# Mutational analysis of a nanobody against an Imm33 domain protein

The target was an immunity protein Imm33 domain-containing protein from Micromonosporaceae.

Target sequence: MTDKDIVGLDAGFSVGMHPINGLRHPAGKRSSGWYIWSGEDFPEVFHPQHVLHVVELLPEIRPYLDLPPGWRFLIAPGYEDVWQDDSLFDV

Starting nanobody sequence: QVQLQESGGGLVQAGGSLRLSCAASGSTSRFYSMGWYRQAPGKQRELLASIYRNGGTEYADSVKDRFTISRDNAKNTVYLQINSLKPEDTAVYYCNSKVHGRAAPITTYWGQGTQVTVSS

Co-folded model of the target and the binder:
């Protein structure tokens, strides 16, 4: 995964809004497979962003971006969960 | 399952103070925040304060100089200290907890509320 790979970022994303969720689908050619959102609800719209830009906005997600496809995380201040979700591979 | 029980509401004169309590019971291992909200008749429920597992707090601008959220981890209880009360603070006060479920969206548990009435 490179700084120029694409992350789907919640179009309604707000800095400081929690929790922050991530999930990773199998990666495409220029896609990291990551989708990142803030708040309680799964968003209707994701905008493509470079990994570098998303990490600048959300430095707290950096430790999770090396997780393989099929993995998810949820973080909030003092709370962390990281788990595998096999449904991310279903067609 | 999480159950929440608010207490500490009542009738108070303007300028007075109350300490609201919210006792949580059940499976609290996956909650990531608790919060206090209020709803006056005919108005939308509004967020007042949130507290996270690391003790970090956030407040609505309208109340940040008068209200203080705190937590007693040993009792699984969150408090809202509400000072310098005004008649416009009259509302039902609710606590909630927000619980992470891996297979489901964020689940919010609400208490039944405690009435605060501020007389002039």
């Amino acid at each position: 995964m490179t700084d120029k790979d694409i992350v789907g970022l919640d179009a309604g994303f707000s800095v400081g809004m929690h929790p922050i969720n991530g999930l990773r689908h199998p990666a495409g050619k220029r896609s990291s497979g990551w989708y990142i959102w803030s708040g309680e609800d799964f968003p209707e719209v994701f905008h493509p962003q470079h990994v570098l830009h998303v990490v600048e906005l959300l430095p707290e997600i950096r430790p999770y971006l090396d997780l393989p496809p099929g993995w998810r995380f949820l973080i909030a201040p003092g709370y962390e969960d990281v788990w595998q979700d096999d449904s991310l591979f279903d067609v | 399952q999480v159950q929440l029980q608010e207490s500490g509401g009542g009738l108070v004169q303007a300028g007075g103070s109350l300490r609201l309590s919210c006792a949580a019971s059940g499976s609290t291992s996956r909650f990531y925040s608790m919060g206090w909200y209020r709803q006056a008749p005919g108005k939308q429920r509004e967020l007042l304060a949130s507290i996270y597992r690391n003790g970090g707090t956030e407040y609505a601008d309208s109340v940040k100089d008068r209200f203080t959220i705190s937590r007693d981890n040993a009792k699984n209880t969150v408090y809202l200290q509400i000072n310098s009360l005004k008649p416009e603070d009259t509302a039902v006060y609710y606590c909630n907890s927000k619980v992470h479920g891996r297979a489901a969206p964020i689940t919010t548990y609400w208490g039944q509320g405690t009435q605060v009435t501020v007389s002039s």

All structures and effects on binding described here were predicted computationally, and none was measured.

## 1. Phe31Pro, Tyr52Gln and Arg102Gln

In the starting nanobody, Phe31 grazed target Tyr79, Tyr52 rested on target Pro77, and Arg102 formed a salt bridge with target Asp81 while lying against Trp83. Mutating them to proline, glutamine and glutamine, respectively, brought a large predicted loss. The variant could not be placed reliably, although removal of the salt bridge and two aromatic rings offered a plausible explanation. The starting sequence remained the working design.

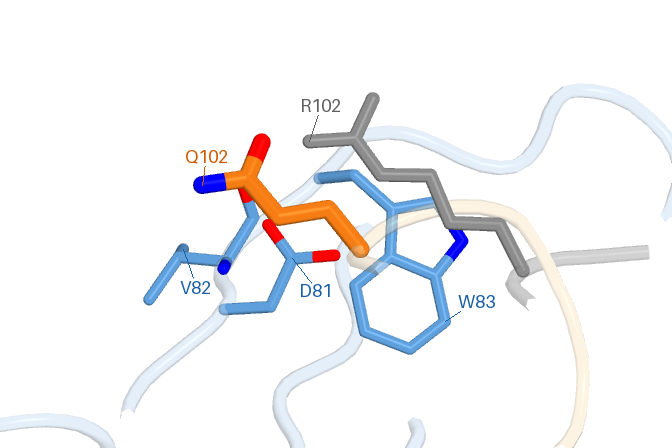
Arg102Gln is overlaid on the earlier pose near target Asp81 and Trp83, with the old side chain gray, the new one orange and target residues blue. Throughout, dashed lines are the polar contacts of just the one model drawn; the text follows the consensus of the predictions, so the two can differ.

## 2. Arg30Asn, Asn54Asp and Thr108Asn

Binder Arg30 was salt-bridged to target Asp81, and Thr108 only brushed target Glu40. Binder Asn54 lay against target Pro77 and Gly78, sharing a backbone hydrogen bond with the proline.

The three mutations produced a predicted gain and entered the working design. Asn108 now hydrogen-bonded to target Glu40, whereas Asn30 merely grazed target Tyr79, and Asp54 kept the packing without the backbone bond. The longer reach of asparagine at 108 may have outweighed the bonds given up, but no mutation was tested alone.

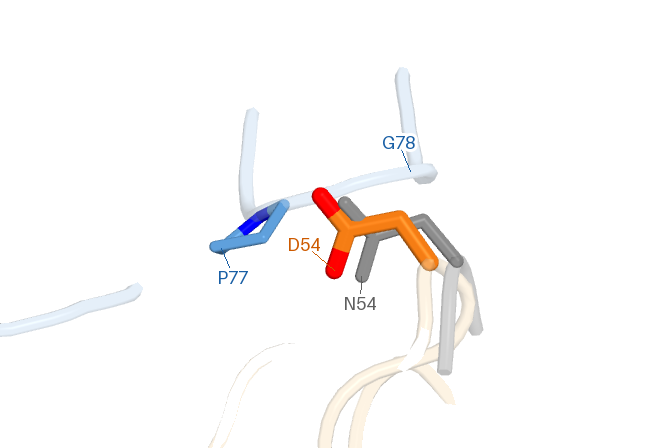
Asn54Asp is shown beside target Pro77 and Gly78.

## 3. Glu58Leu and His100Ile

Binder Glu58 lightly touched target Gly16 and His18. His100, in CDR3, sat among target Leu74, Tyr79, Asp81 and Trp83 and hydrogen-bonded to the aspartate. A large predicted loss followed their replacement, and no dependable pose emerged. Isoleucine has neither a flat ring nor side-chain nitrogens, so it probably suited this partly aromatic, partly acidic site poorly.

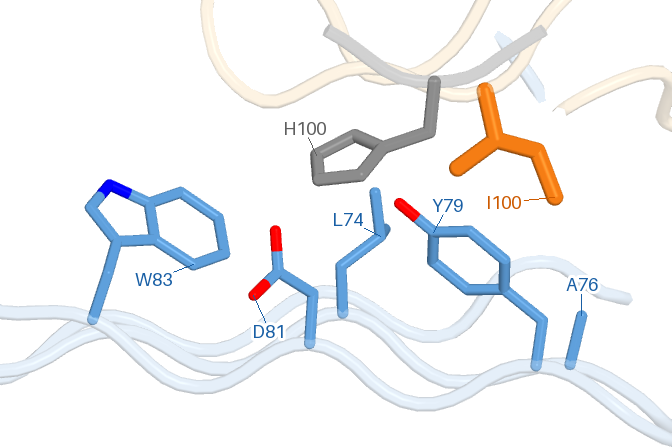
His100Ile is shown among target Leu74, Tyr79, Asp81 and Trp83.

## 4. Tyr32Phe, Pro105Leu and Ile106Thr

Tyr32, in CDR1, packed against target Pro19, Ala76 and Tyr79. In CDR3, Pro105 had no persistent partner and Ile106 leaned on target Glu40. The variant was discarded after a large predicted loss. Its placement was uncertain, so the missing tyrosine hydroxyl could not be distinguished from the altered CDR3 as the cause.

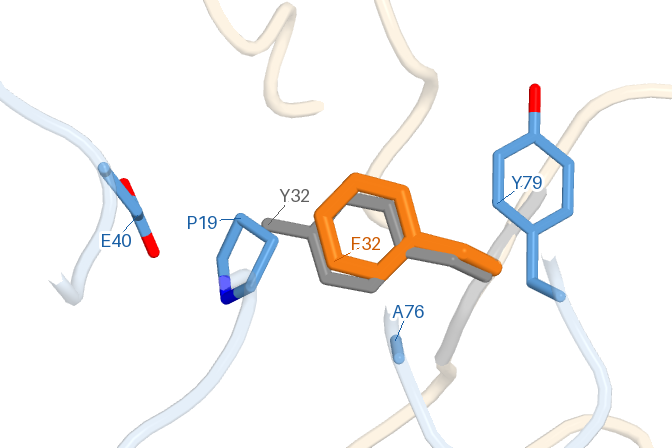
Tyr32Phe appears with target Pro19, Ala76 and Tyr79.

## 5. Phe31Met, His100Phe and Asn108Asp

Binder Phe31 skimmed target Tyr79, while His100 and Asn108 hydrogen-bonded to target Asp81 and Glu40, respectively. Changing all three caused a large predicted loss and left the pose unresolved. Phenylalanine cannot reproduce the histidine's hydrogen bond, and Asp108 would face another carboxylate, so both acidic sites may have been poorly matched.

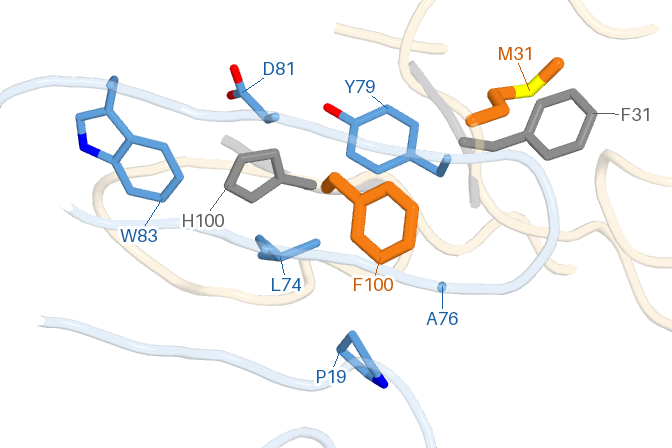
His100Phe and Phe31Met appear with target Leu74, Tyr79, Asp81 and Trp83.

## 6. Tyr32Phe, Arg53Ile and Asn108Thr

Arg53, in CDR2, shared a backbone hydrogen bond with target Pro77 and lay across Gly78 and Tyr79. It was mutated along with binder Tyr32, which covered target Pro19, Ala76 and Tyr79, and binder Asn108, the partner of target Glu40.

The result was a large predicted loss. Phe32 preserved the ring's packing, but Ile53 touched only target Gly78, and Thr108 scarcely reached target Glu40. The two missing hydrogen bonds and reduced packing probably contributed.

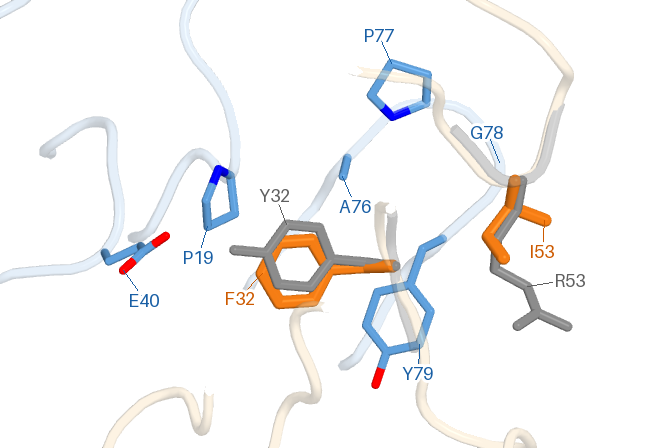
Tyr32Phe and Arg53Ile are drawn with target Pro19, Pro77, Gly78 and Tyr79.

## 7. Arg53Gly, Glu58Asp and Ile106Thr

This variant shrank three binder residues: Arg53 on the target's Pro77–Tyr79 segment, Glu58 near target Gly16 and His18, and Ile106 against target Glu40. The predicted loss was large. Gly53 kept the backbone bond but none of the packing, Asp58 had no lasting contact, and Thr106 still met target Glu40. The backbone bond alone may therefore have been insufficient at position 53.

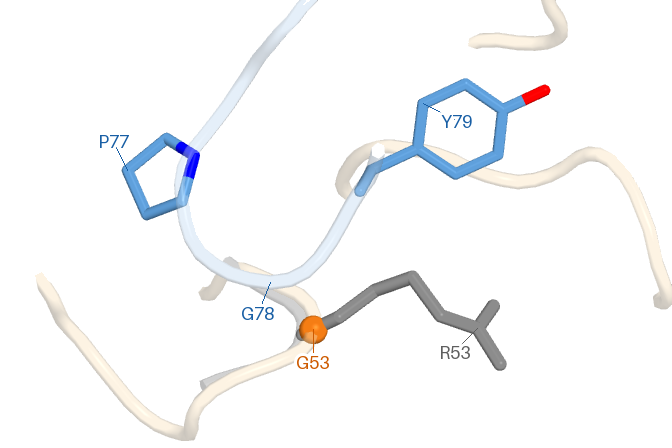
Arg53Gly is shown beside target Pro77, Gly78 and Tyr79.

## 8. Asn30Val and Arg53Trp

Hydrophobic residues replaced binder Asn30, which grazed target Tyr79, and Arg53, which lay along target Pro77, Gly78 and Tyr79. Together they gave a large predicted loss, with no trustworthy model of the complex. A rigid indole may have fitted badly where the flexible arginine had lain.

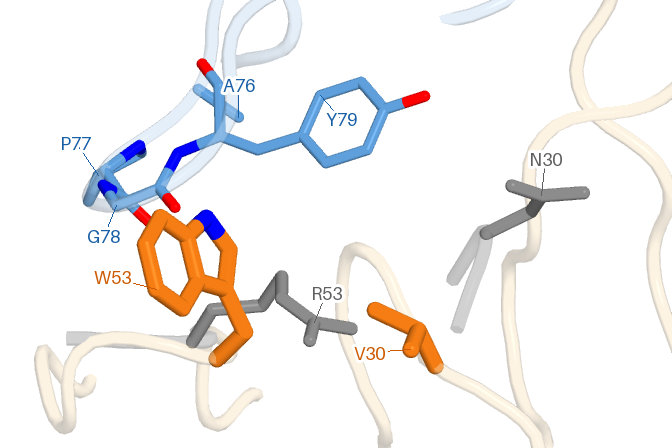
Arg53Trp and Asn30Val are overlaid on the earlier pose near target Pro77, Gly78 and Tyr79.

## 9. Ala104Thr, Pro105Leu and Ile106Thr

Of these consecutive CDR3 residues, only Ile106 had a steady partner, target Glu40. The variant yielded a predicted gain and became the working design. Leu105 reached target Phe42, Thr106 stayed against target Glu40, and Thr104 made no lasting contact.

Hydrophobic packing between leucine and the aromatic ring was a plausible source of the gain. Because variant 4 shared two of these mutations, suspicion for its loss shifted toward Tyr32Phe, although the variants also differed at 104.

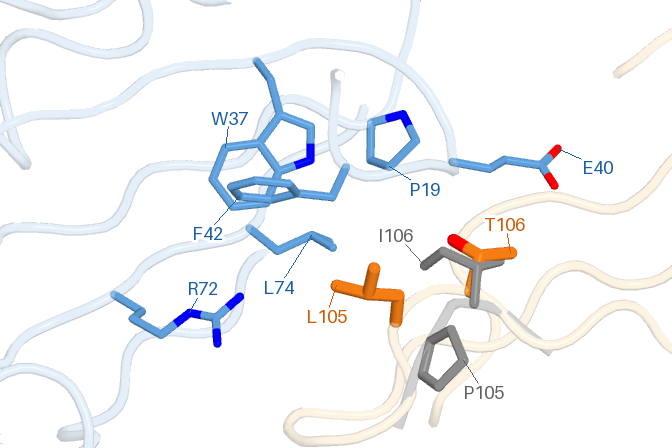
Ile106Thr and Pro105Leu appear with target Trp37, Glu40 and Phe42.

## 10. Phe31Tyr, Tyr32Thr and Arg53Met

All three original binder residues touched target Tyr79, Phe31 only marginally. Tyr32 also met target Pro19 and Ala76, and Arg53 met target Pro77 and Gly78. Their mutation led to a large predicted loss and an indeterminate pose. Threonine was probably too small to cover the surface occupied by the Tyr32 ring.

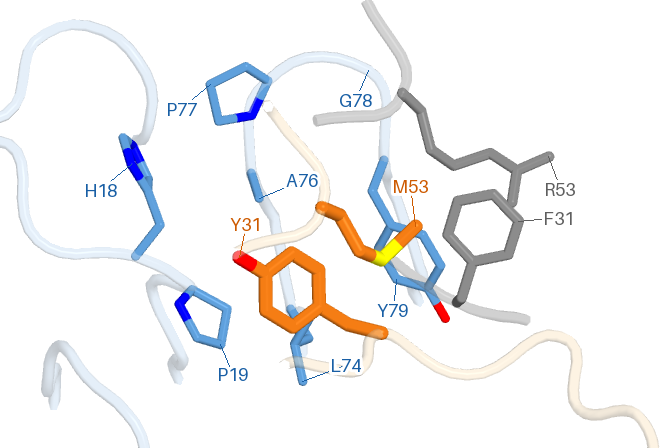
Phe31Tyr and Arg53Met are drawn with target Pro19, Pro77, Gly78 and Tyr79.

## 11. Arg53Ala, His100Val and Asn108Lys

Binder Arg53, His100 and Asn108 hydrogen-bonded to target Pro77, Asp81 and Glu40, respectively, the first through its backbone. This combination incurred a large predicted loss. No new contacts could be assigned with confidence, but valine, like isoleucine and phenylalanine before it, lacked the polar ring that position 100 appeared to favor.

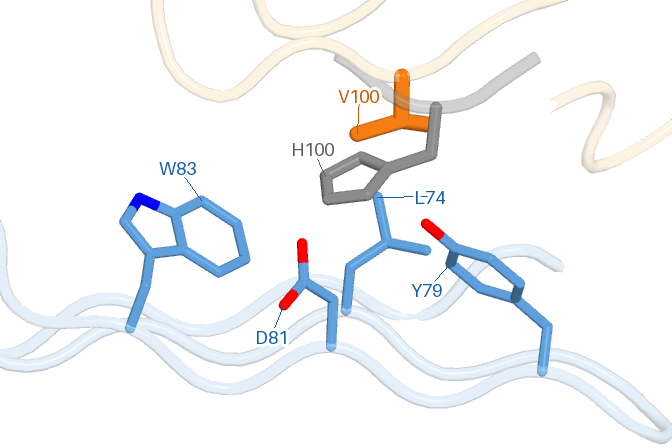
His100Val is shown among target Leu74, Tyr79, Asp81 and Trp83.

## 12. Tyr52Phe, Arg53Ala and Glu58Lys

In the working design's CDR2, Tyr52 rested on target His18 and Pro77, Arg53 followed target Pro77–Tyr79, and Glu58 brushed target Gly16 and His18. The mutations gave a predicted loss, though a smaller one than the preceding losses.

Phe52 retained only target Pro77, and Ala53 kept its backbone bond and target Gly78 but lost Tyr79. Lys58 formed a hydrogen bond to the backbone of target Gly16, perhaps partly offsetting the reduced packing.

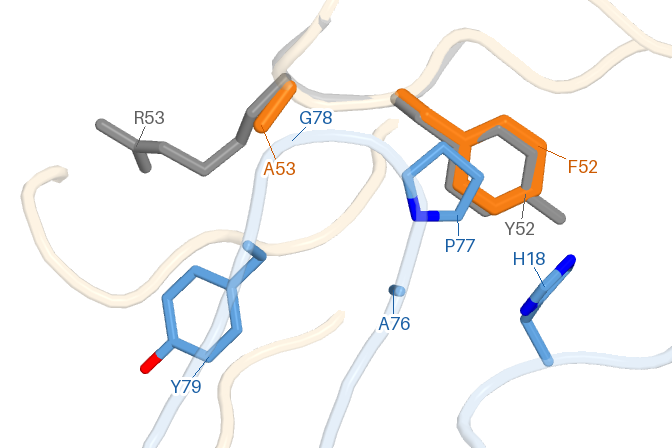
Arg53Ala and Tyr52Phe appear with target His18, Pro77, Gly78 and Tyr79.

## 13. Ser29Asn, Tyr32Phe and Arg102Ser

Binder Ser29 skimmed target Tyr79, Tyr32 packed against target Pro19, Ala76 and Tyr79, and Arg102 engaged target Asp81 and Trp83. A large predicted loss resulted, and the binding orientation was unclear. Serine could not replace the arginine's charge or reach, and removing the Tyr32 hydroxyl may have added to the cost.

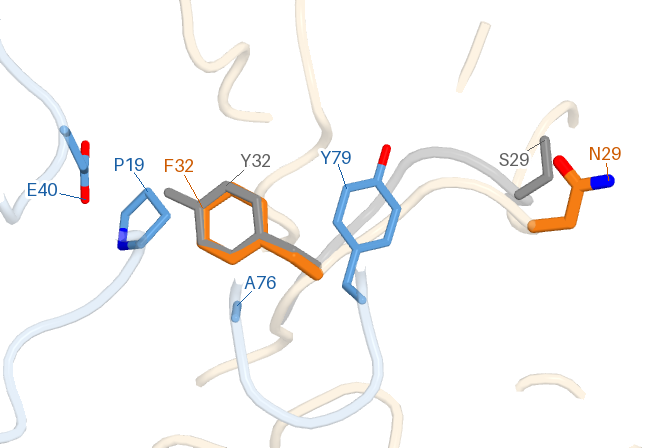
Tyr32Phe and Ser29Asn are overlaid on the earlier pose near target Pro19, Ala76 and Tyr79.

## 14. Tyr32Thr, Arg102Gly and Thr106Tyr

These mutations removed the binder's Tyr32 ring from target Pro19, Ala76 and Tyr79, withdrew Arg102 from target Asp81 and Trp83, and enlarged Thr106 beside target Glu40. The variant showed a large predicted loss and lacked a credible pose. Losing two well-connected side chains was a likely reason, although crowding at 106 was also possible.

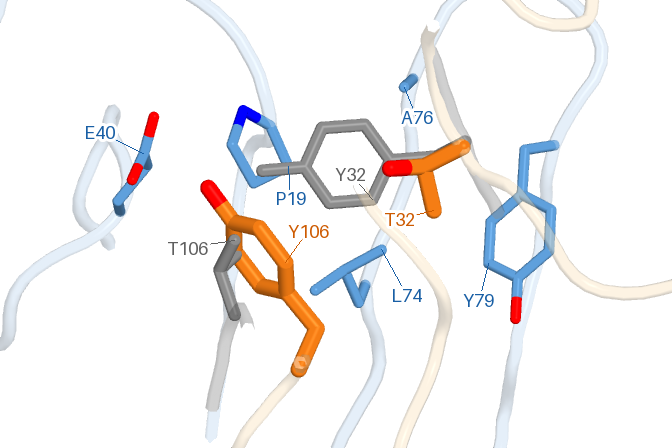
Thr106Tyr and Tyr32Thr are overlaid on the earlier pose near target Pro19, Glu40 and Tyr79.

## 15. Tyr52Ile and Leu105Val

Binder Tyr52 contacted target His18 and Pro77, and Leu105 contacted target Phe42. Exchanging both for β-branched residues produced a large predicted loss. The complex could not be modelled reliably, but the shorter side chains may have failed to reach those rings.

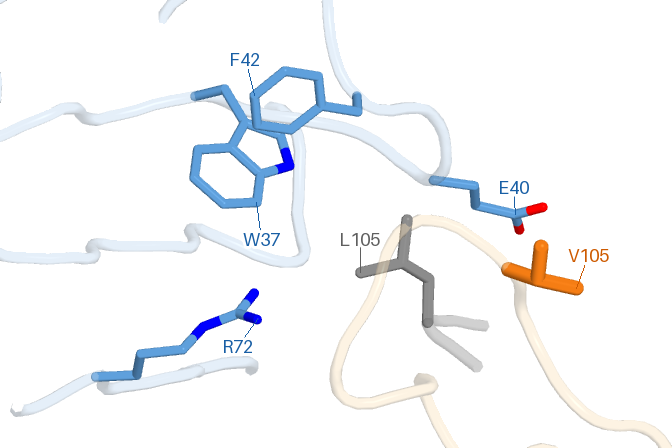
Leu105Val is drawn with target Trp37, Glu40, Phe42 and Arg72.

## 16. Phe31Val, Tyr32Gly and Tyr52His

Three binder aromatics were changed: Phe31 at the edge of target Tyr79, Tyr32 on target Pro19, Ala76 and Tyr79, and Tyr52 on target His18 and Pro77. The outcome was a large predicted loss without a well-defined pose. Glycine would eliminate the side-chain packing at 32 and might also loosen CDR1.

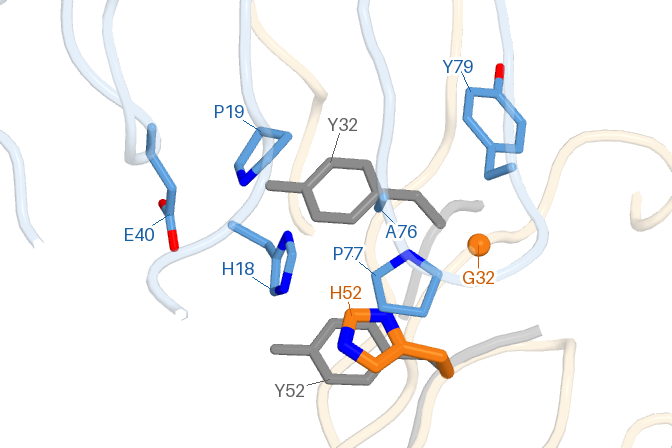
Tyr52His and Tyr32Gly are overlaid on the earlier pose near target His18, Pro19, Pro77 and Tyr79.

## 17. Phe31Met and Gly101Asn

Binder Phe31 made only glancing contact with target Tyr79, and Gly101 in CDR3 had no consistent partner. The pair delivered a predicted gain and was retained. Neither new residue steadily touched the target, but binder Asn30 now packed against and hydrogen-bonded to target Tyr79, and Leu105 met target Trp83. An indirect adjustment of the loops seemed likely, since contacts at the mutated positions did not explain the gain.

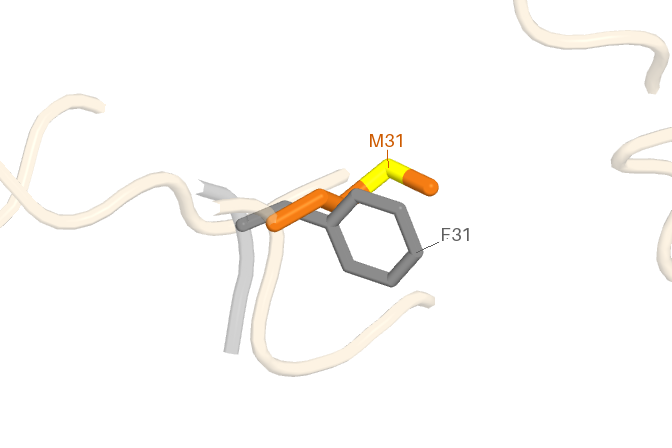
Phe31Met is shown with no target residue close enough to be drawn.

## The resulting design and the target's preferences

Variant 17 was the best design overall, with a confidently modelled interface and a large predicted gain over the start. It carried Arg30Asn, Phe31Met, Asn54Asp, Gly101Asn, Ala104Thr, Pro105Leu, Ile106Thr and Thr108Asn.

Final nanobody sequence: QVQLQESGGGLVQAGGSLRLSCAASGSTSNMYSMGWYRQAPGKQRELLASIYRDGGTEYADSVKDRFTISRDNAKNTVYLQINSLKPEDTAVYYCNSKVHNRATLTTNYWGQGTQVTVSS

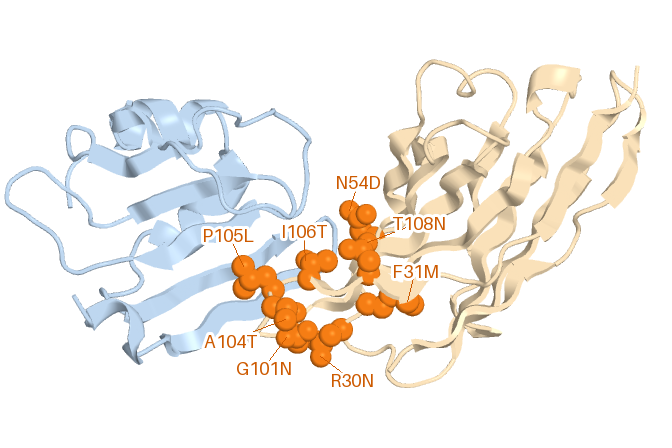
The final complex is shown with the target pale blue, the binder pale orange and side chains that differ from the start as orange spheres.

The predictions favored cationic or hydrogen-bonding partners for the target's two acidic sites: binder Lys98 and Asn108 for Glu40, and binder His100 and Arg102 for Asp81 and neighboring Trp83. They also favored binder tyrosines at 32, over target Pro19, Ala76 and Tyr79, and at 52, over target His18 and Pro77. Binder Arg53 and Asp54 both bonded to the backbone of target Pro77 in the final model, with the long arginine extending to Tyr79. Binder Asn30, hydrophobic Leu105 and compact Thr106 completed the interface.

Because mutations always came in groups, these preferences remained inferences. Even so, every variant that replaced binder Tyr32, Tyr52, Arg53, His100 or Arg102 showed a predicted loss, as did those that altered the more peripheral Glu58. The predictions thus favored preserving that aromatic and polar core, avoiding shorter or purely hydrophobic substitutes within it, and varying the surrounding loop positions.